# Substitutions in an antibody Fv against a colicin E5 ribonuclease domain

The surface this antibody covers is made of one face of a helix, a few neighboring strand residues and several loops, and it mixes small hydrophobic side chains with charged ones. It belongs to a colicin E5 ribonuclease domain-containing protein from Enterobacterales. Every structure and binding effect described here is computed rather than measured.

Target sequence: MNGRGWSEQDVKDTVAHGPKGKSVDKRSPKKTPPDYLGRNDTATVYGKPGEYVVVNDRTGEVVQVSDKKDPEWVDDSRIQWEKK

Starting Fv: VH: EVQLLESGGGLVQPGGSLRLSCAASGFTFSIYIMSWVRQAPGKGLEWVSSINFLGKYTYYADSVKGRFTISRDNSKNTLYLQMNSLRAEDTAVYYCARGVLSLGPLFSDEPVWGQGTTVTVSS VL: QAVLTQPASLSASPGASASLTCTLRSGISVGGYSIYWYQQKPGSPPQYLLRYKSDSDKQQGSGVPSRFSGSKDASANAGILLISGLQSEDEADYYCMINHGAGTVFGGGTKLTVL

Predicted complex (target, then binder):
């Protein structure tokens, strides 16, 4: 998270603004220490394009953050942003 | 000061129903996963149920699944547990807890427990 | 097979140290887990003591004396709560807890007696 410009408080503040889209958490077992069970869950996206957090709906885990330091960031293709 | 205050416990017959409430104060309730944990007389702690931030996703121990319903009202900073089809083995002190289910950075804050409310299921 | 196993009771003298263990079942390695510890006195709710994952990733609960500390014994596959300089008020039940999968799992608890 910090390597991409996100503090824990930044994540909390972003989630507090409410959901902005949908995604998935399909992490393989290798990517889910310490349980190594993998994930197969829906996820909720918070924030805005280029500046977002993806949270697993079942576990509350932060699955992904965008790189706020990268002006060329390409959003994850699995994200379905809500219309305004 | 962070506080959790449970209410709604009491004496109920087997097969009866009861609704527990937990009033939260001193923190931003809407960004925390909340949990119910119970303790039968003379026994250890048992996780009962958890609910995500907006109340859409709920989780239950197998022993209560299908009988208990967790819910929340973020506008009132309140957590609920609707208990139906109560059994003698549901007799316990029921605690409201913040941060007991903590799998991500949103829950690095220290856990907080309420004082508990007692449920007795007896003929 | 229980996910977490704690001895039911432990006794120690005032001023001594007590080492409370929380053993994970075979197939689950302690190394990656945060181990949470709670103290409970009769008639009271549990009180958070501390969390230990590693020396660089741990948290002391607010107001919890430094004589309470956490560690791990990897060869025993266990989390450890160390209480040094035991005082009579340390007599209590102690629970460990982990988050495993999507759920929360408690140990059975250890009753610590200070004689």

Binder residues are marked HC (heavy chain) or LC (light chain), and unmarked residues belong to the target. Numbering runs sequentially along each chain and follows no antibody scheme.

In the starting model, CDR-H1 and CDR-H3 meet the helix at E8, V11, K12 and A16. CDR-H2 reaches V15 and P19 and shares the loop from D57 to V62 with CDR-H3, while the light chain rests against P34 and R58. Each variant is made from, and compared with, the best design so far, called the incumbent.

Variant 1. HC S108T, in CDR-H3, leaves computed binding about the same and is not kept. Serine hydrogen bonds to E8 on the target helix through both backbone and side chain. Threonine retains the hydroxyl and both bonds, and its extra methyl group appears to add little.

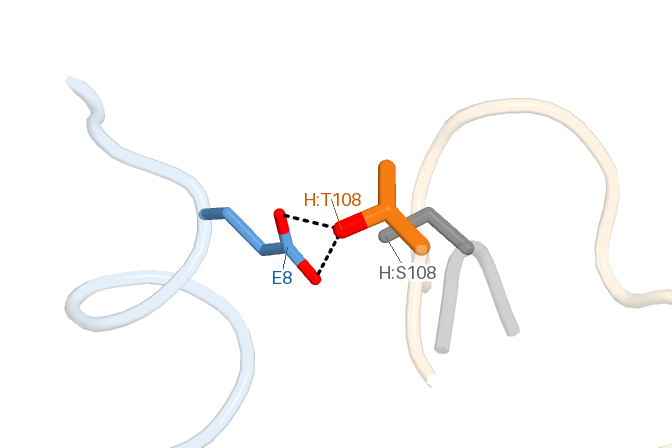
HC S108T beside target E8, with the old side chain gray, the new one orange and target residues blue. Only one of the repeated predictions is pictured each time, with dashes for its possible hydrogen bonds; the discussion ignores those that don't recur across predictions.

Variant 2. HC I31H, in CDR-H1, brings a large predicted loss. Isoleucine lies against K12 and A16 of the helix, whereas the histidine variant cannot be placed reliably on the target. A polar ring may be a poor match for alanine and the hydrocarbon stem of lysine.

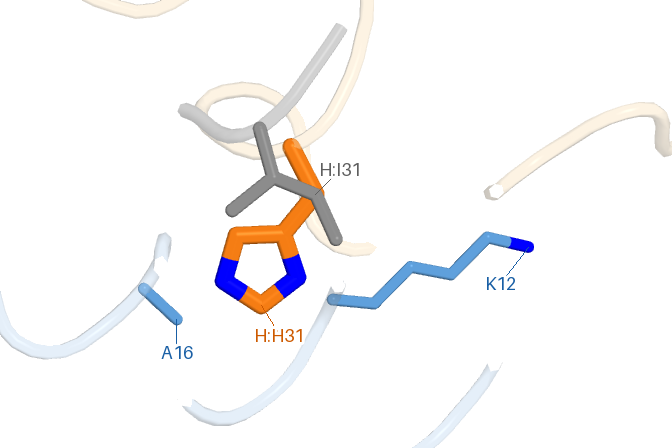
HC I31H, overlaid on the earlier design's pose, with target K12 and A16.

Variant 3. HC D109L, in CDR-H3, is computed to be strongly unfavorable. Aspartate forms a salt bridge with K12, which leucine cannot do. The variant has no dependable pose to inspect, but the missing charge pair is the likely cause.

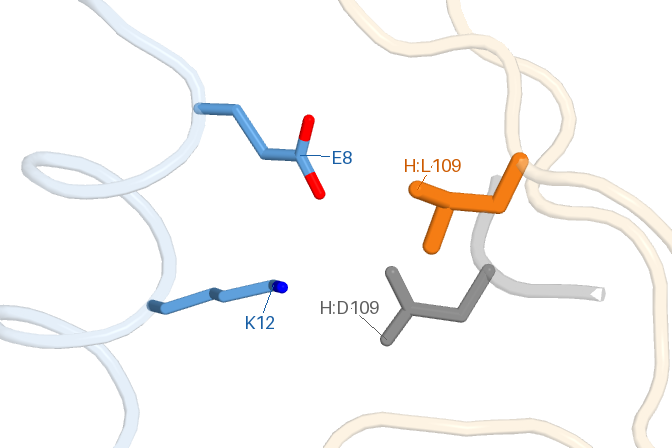
HC D109L with target E8 and K12.

Variant 4. With HC I31F, computed binding goes down. Phenylalanine keeps the contact with A16 but gives up the one with K12. Since both a polar and a nonpolar ring fall short of isoleucine, this patch of helix seems to prefer a compact aliphatic shape.

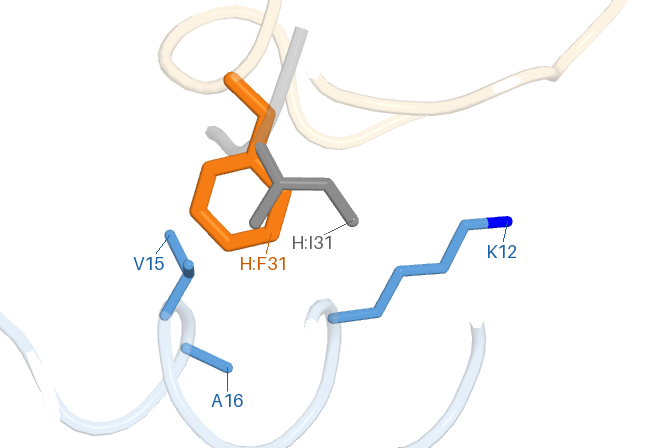
HC I31F with target K12, V15 and A16.

Variant 5. Pairing HC Y32L in CDR-H1 with HC L103T in CDR-H3 gives a poorer predicted binder. The tyrosine only grazes K12, while HC L103 sits against T59 and E61 in the target loop. A shorter, polar threonine might cover that loop less well, but the new pose is uncertain and neither substitution is tested alone.

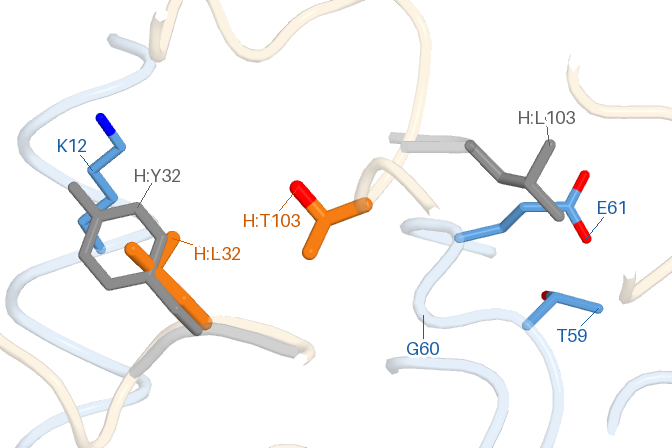
HC L103T and HC Y32L, overlaid on the earlier design's pose, with target K12, T59, G60 and E61.

Variant 6. HC P105D, HC L106G and HC S108G, all in CDR-H3, are together predicted to be about neutral, so the incumbent stays. The proline's faint contacts with M1 and E8 disappear, as do the leucine's contact with V11 and the serine's hydrogen bonds to E8. HC L103 also leaves T59. Meanwhile HC F107 settles against M1 and E8, which may offset these losses.

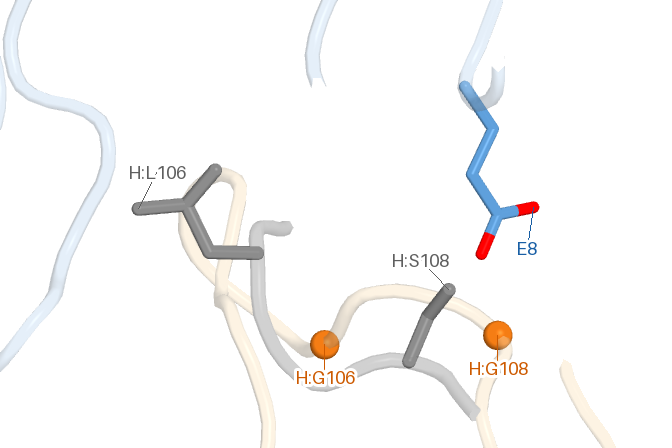
HC L106G and HC S108G near target E8, with the old binder overlaid on the new pose.

Variant 7. HC I33V in CDR-H1 and HC Y57V in CDR-H2 make little difference to computed binding and are set aside. HC I33 brushes T59 and G60, and its replacement brushes only G60. HC V57 still touches target D57 but lacks the tyrosine's hydrogen bond, and HC L54 gains a contact with T44. That hydrogen bond appears to be dispensable, or at least replaceable.

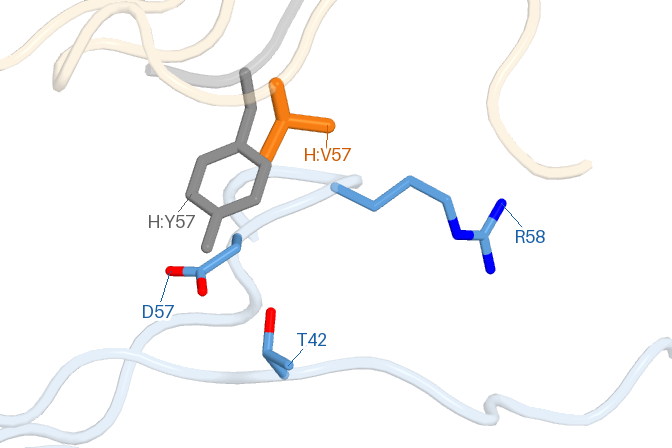
HC Y57V with target T42, D57 and R58.

Variant 8. HC N52S in CDR-H2, combined with HC P105G in CDR-H3, is expected to hurt badly. The asparagine has only a marginal contact with D57, as does the proline with M1 and E8, and the variant has no trustworthy pose. These contacts do not explain so large a loss, though altered loop shape or flexibility might.

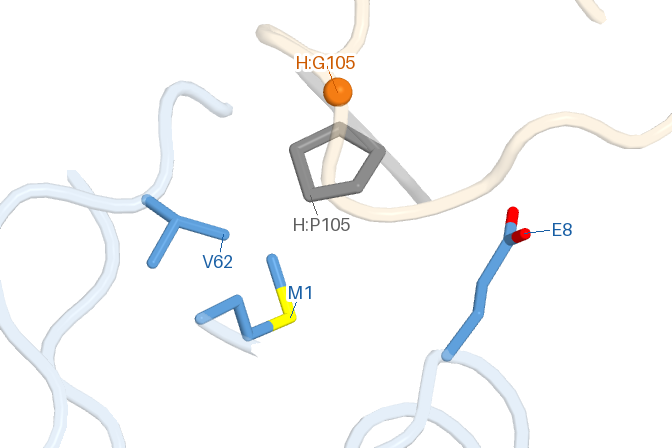
HC P105G with target M1, E8 and V62.

Variant 9. With HC Y57T in CDR-H2 and HC F107P in CDR-H3, computed binding goes down sharply. In the incumbent, the tyrosine hydrogen bonds to D57 and the phenylalanine skims E8; where their replacements sit is unresolved. Variant 7 tolerates a small branched residue in place of HC Y57, which casts suspicion on the backbone-restricting proline without isolating it.

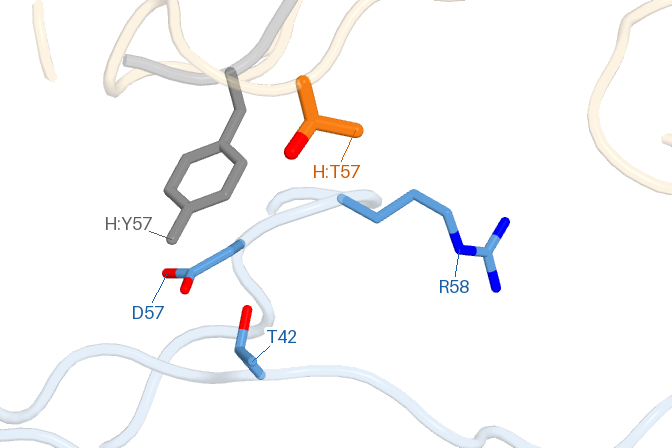
HC Y57T with target T42, D57 and R58.

Variant 10. HC F53M in CDR-H2, together with HC S108T in CDR-H3, yields a predicted gain and becomes the incumbent. Phenylalanine lies on V15 of the helix, whereas methionine reaches V55 on a strand. Threonine preserves both hydrogen bonds to E8. Elsewhere HC F107 closes onto E8, HC Y59 loses its bond to the R58 backbone, and HC L103 leaves T59. As HC S108T alone is neutral, a better fit by the flexible methionine is the likelier explanation, although the two could cooperate.

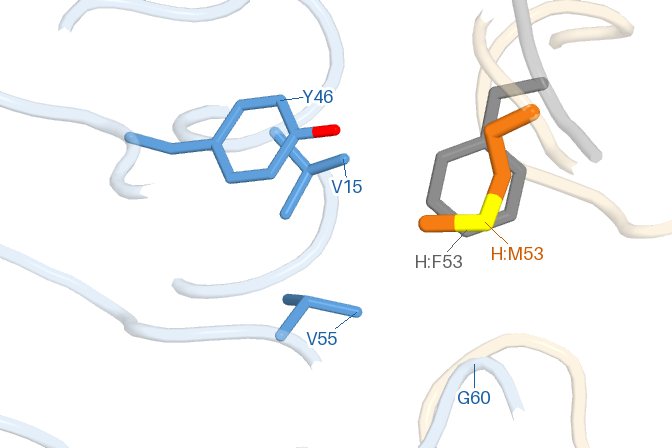
HC F53M with target V15, Y46, V55 and G60.

Variant 11. HC N52V, in CDR-H2, is computed to be favorable and is carried forward. Asparagine only brushes D57, and valine just as lightly touches D57 and R58, so the benefit is probably indirect. HC K56 moves away from the like charge of K22 and forms a salt bridge with D57, while HC M53 gains a contact with G60. These changes plausibly outweigh the loss of a hydrogen bond from HC Y57 to T42 and of the packing of HC Y59 against R58.

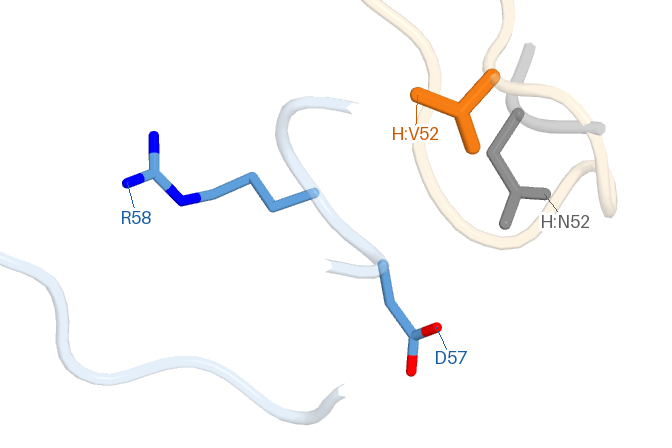
HC N52V with target D57 and R58.

Variant 12. After HC Y57F, predicted binding is essentially unchanged, and the incumbent stands. Either ring lies against D57 and R58, suggesting that the tyrosine hydroxyl contributes little here. HC T108 loses some packing against E8 at no evident cost.

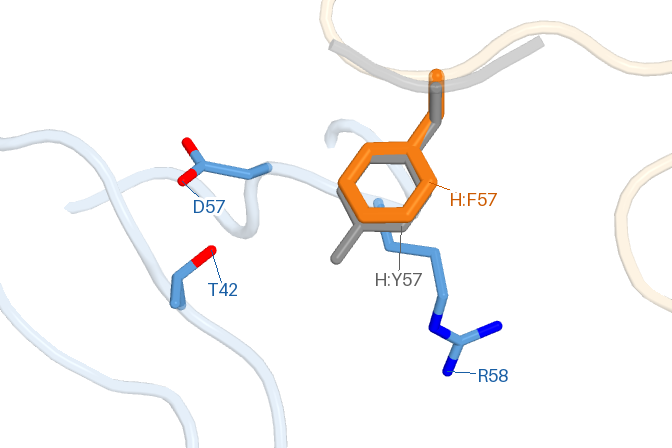
HC Y57F with target T42, D57 and R58.

Variant 13. HC K56R and HC Y59W in CDR-H2, plus HC D109S in CDR-H3, make a far poorer predicted binder. The original residues supply, respectively, a salt bridge to D57, a hydrogen bond to the R58 backbone and a salt bridge to K12. No reliable pose emerges for the variant. Removing the aspartate could ease repulsion from nearby E8, but it sacrifices the charge pair, as in variant 3. The other two substitutions may share the blame.

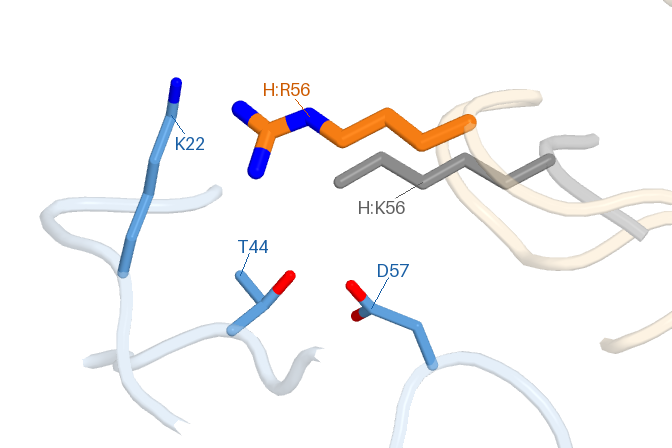
HC K56R with target K22, T44 and D57.

Variant 14. HC T108S, which restores the starting residue, is computed to be roughly neutral, so threonine stays. Serine makes both hydrogen bonds to E8 and lacks only the threonine's extra packing. This strengthens the inference that methionine accounts for the gain in variant 10.

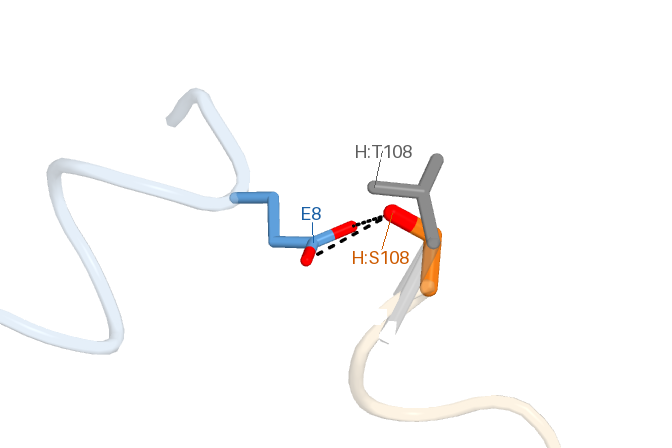
HC T108S with target E8.

Variant 15. HC L54I in CDR-H2, HC L106W in CDR-H3 and LC G32V in CDR-L1 produce a large predicted loss. Tryptophan extends the leucine's contact with M1 to S7 and E8, and valine rests on P34 and Y36 where glycine hardly reaches P34. However, HC I54 trades P19 and T44 for D57, and HC K56 loses its packing and salt bridge with that same aspartate. The disturbance in CDR-H2 may cost more than the added contacts return, though the three effects cannot be separated.

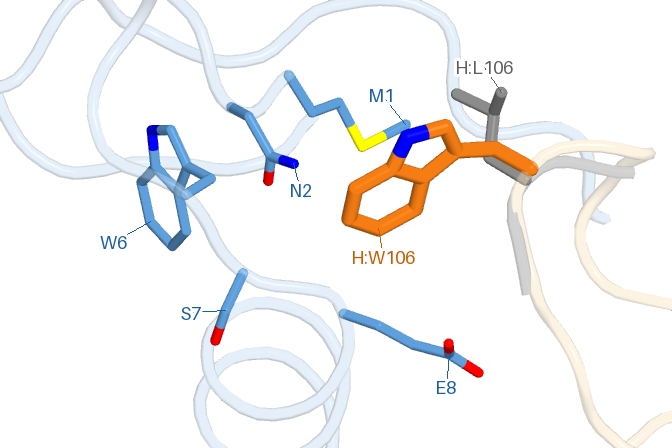
HC L106W with target M1, N2, W6, S7 and E8.

Variant 16. HC I31N, HC Y59W and HC L103Y, one in each heavy-chain CDR, are expected to hurt severely. In the incumbent, the isoleucine covers K12, V15 and A16, the tyrosine bonds to the R58 backbone, and the leucine grazes G60 and V62. The variant's placement is too uncertain to assign contacts. Polar asparagine probably suits the helix poorly, in keeping with variants 2 and 4, but either bulky aromatic could also interfere.

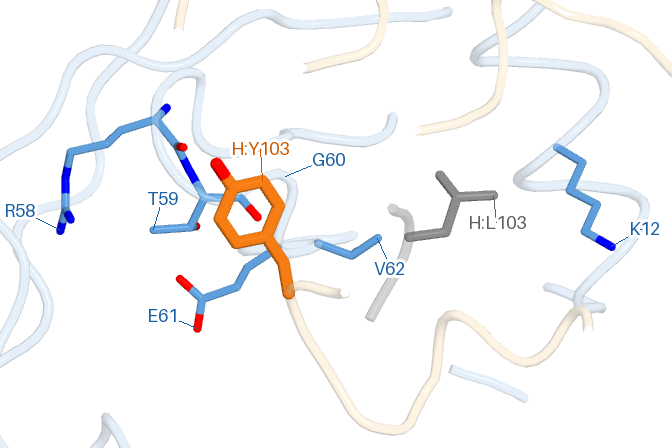
HC L103Y, overlaid on the earlier design's pose, with target K12 and R58 through V62.

Variant 17. With HC Y57F in CDR-H2, HC G99I in CDR-H3 and LC G32D in CDR-L1, computed binding goes up, and all three are kept. Phenylalanine retains the contacts with D57 and R58, and LC D32 sits more firmly against P34 than glycine does. Neither HC G99 nor its replacement touches the target consistently, but HC L103 now reaches V55, perhaps because the isoleucine reshapes CDR-H3. Since HC Y57F alone is neutral, the gain presumably involves one or both of the glycine replacements.

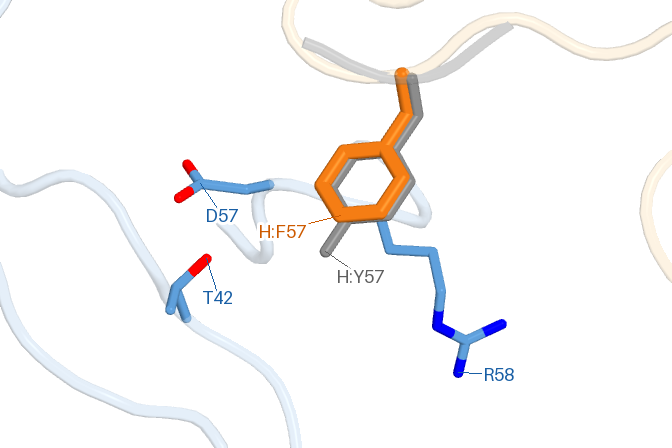
HC Y57F with target T42, D57 and R58.

Variant 17 is the best design overall, a far better predicted binder than the start, with a confidently modelled interface. It carries HC N52V, HC F53M, HC Y57F, HC G99I, HC S108T and LC G32D.

Final Fv: VH: EVQLLESGGGLVQPGGSLRLSCAASGFTFSIYIMSWVRQAPGKGLEWVSSIVMLGKFTYYADSVKGRFTISRDNSKNTLYLQMNSLRAEDTAVYYCARIVLSLGPLFTDEPVWGQGTTVTVSS VL: QAVLTQPASLSASPGASASLTCTLRSGISVGDYSIYWYQQKPGSPPQYLLRYKSDSDKQQGSGVPSRFSGSKDASANAGILLISGLQSEDEADYYCMINHGAGTVFGGGTKLTVL

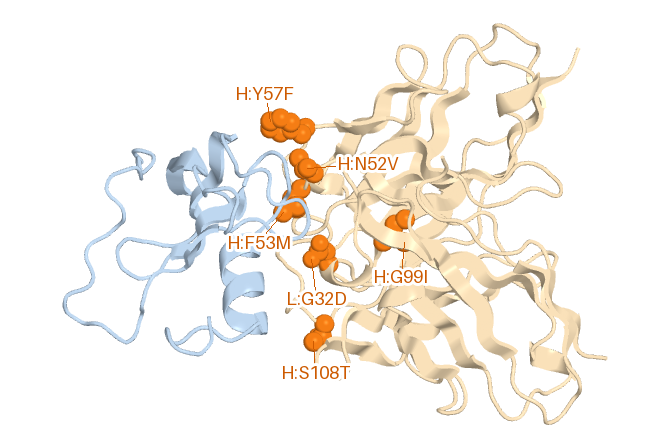
The whole final complex, with the target pale blue, the binder pale orange and side chains that differ from the start as orange spheres.

Along the target helix, the predictions favor a compact aliphatic side chain, HC I31, over K12, V15 and A16, and an acid, HC D109, opposite K12. HC F107 spreads its ring across M1, E8, V11 and K12. At HC position 108, serine and threonine serve about equally well as hydrogen-bond partners for E8.

Over the strands and the loop from D57 to V62, they favor hydrophobic cover around a few polar links. HC M53 meets G60, HC L54 covers P19 and T44, and HC L103 lies on V55 and V62 while making backbone hydrogen bonds with G60 and V62. HC K56 supplies a positive charge for D57, apparently helped by HC V52, and HC Y59 bonds to the R58 backbone. Either tyrosine or phenylalanine suits HC position 57. From the light chain, LC D32 and LC Y33 rest on P34.

The clearest things to avoid, by these predictions, are a ring in place of HC I31 and removal of the charge on HC D109. Proline for HC F107, tryptophan for HC Y59 and changes that pull HC K56 away from D57 also merit caution, although that evidence comes only from combined substitutions.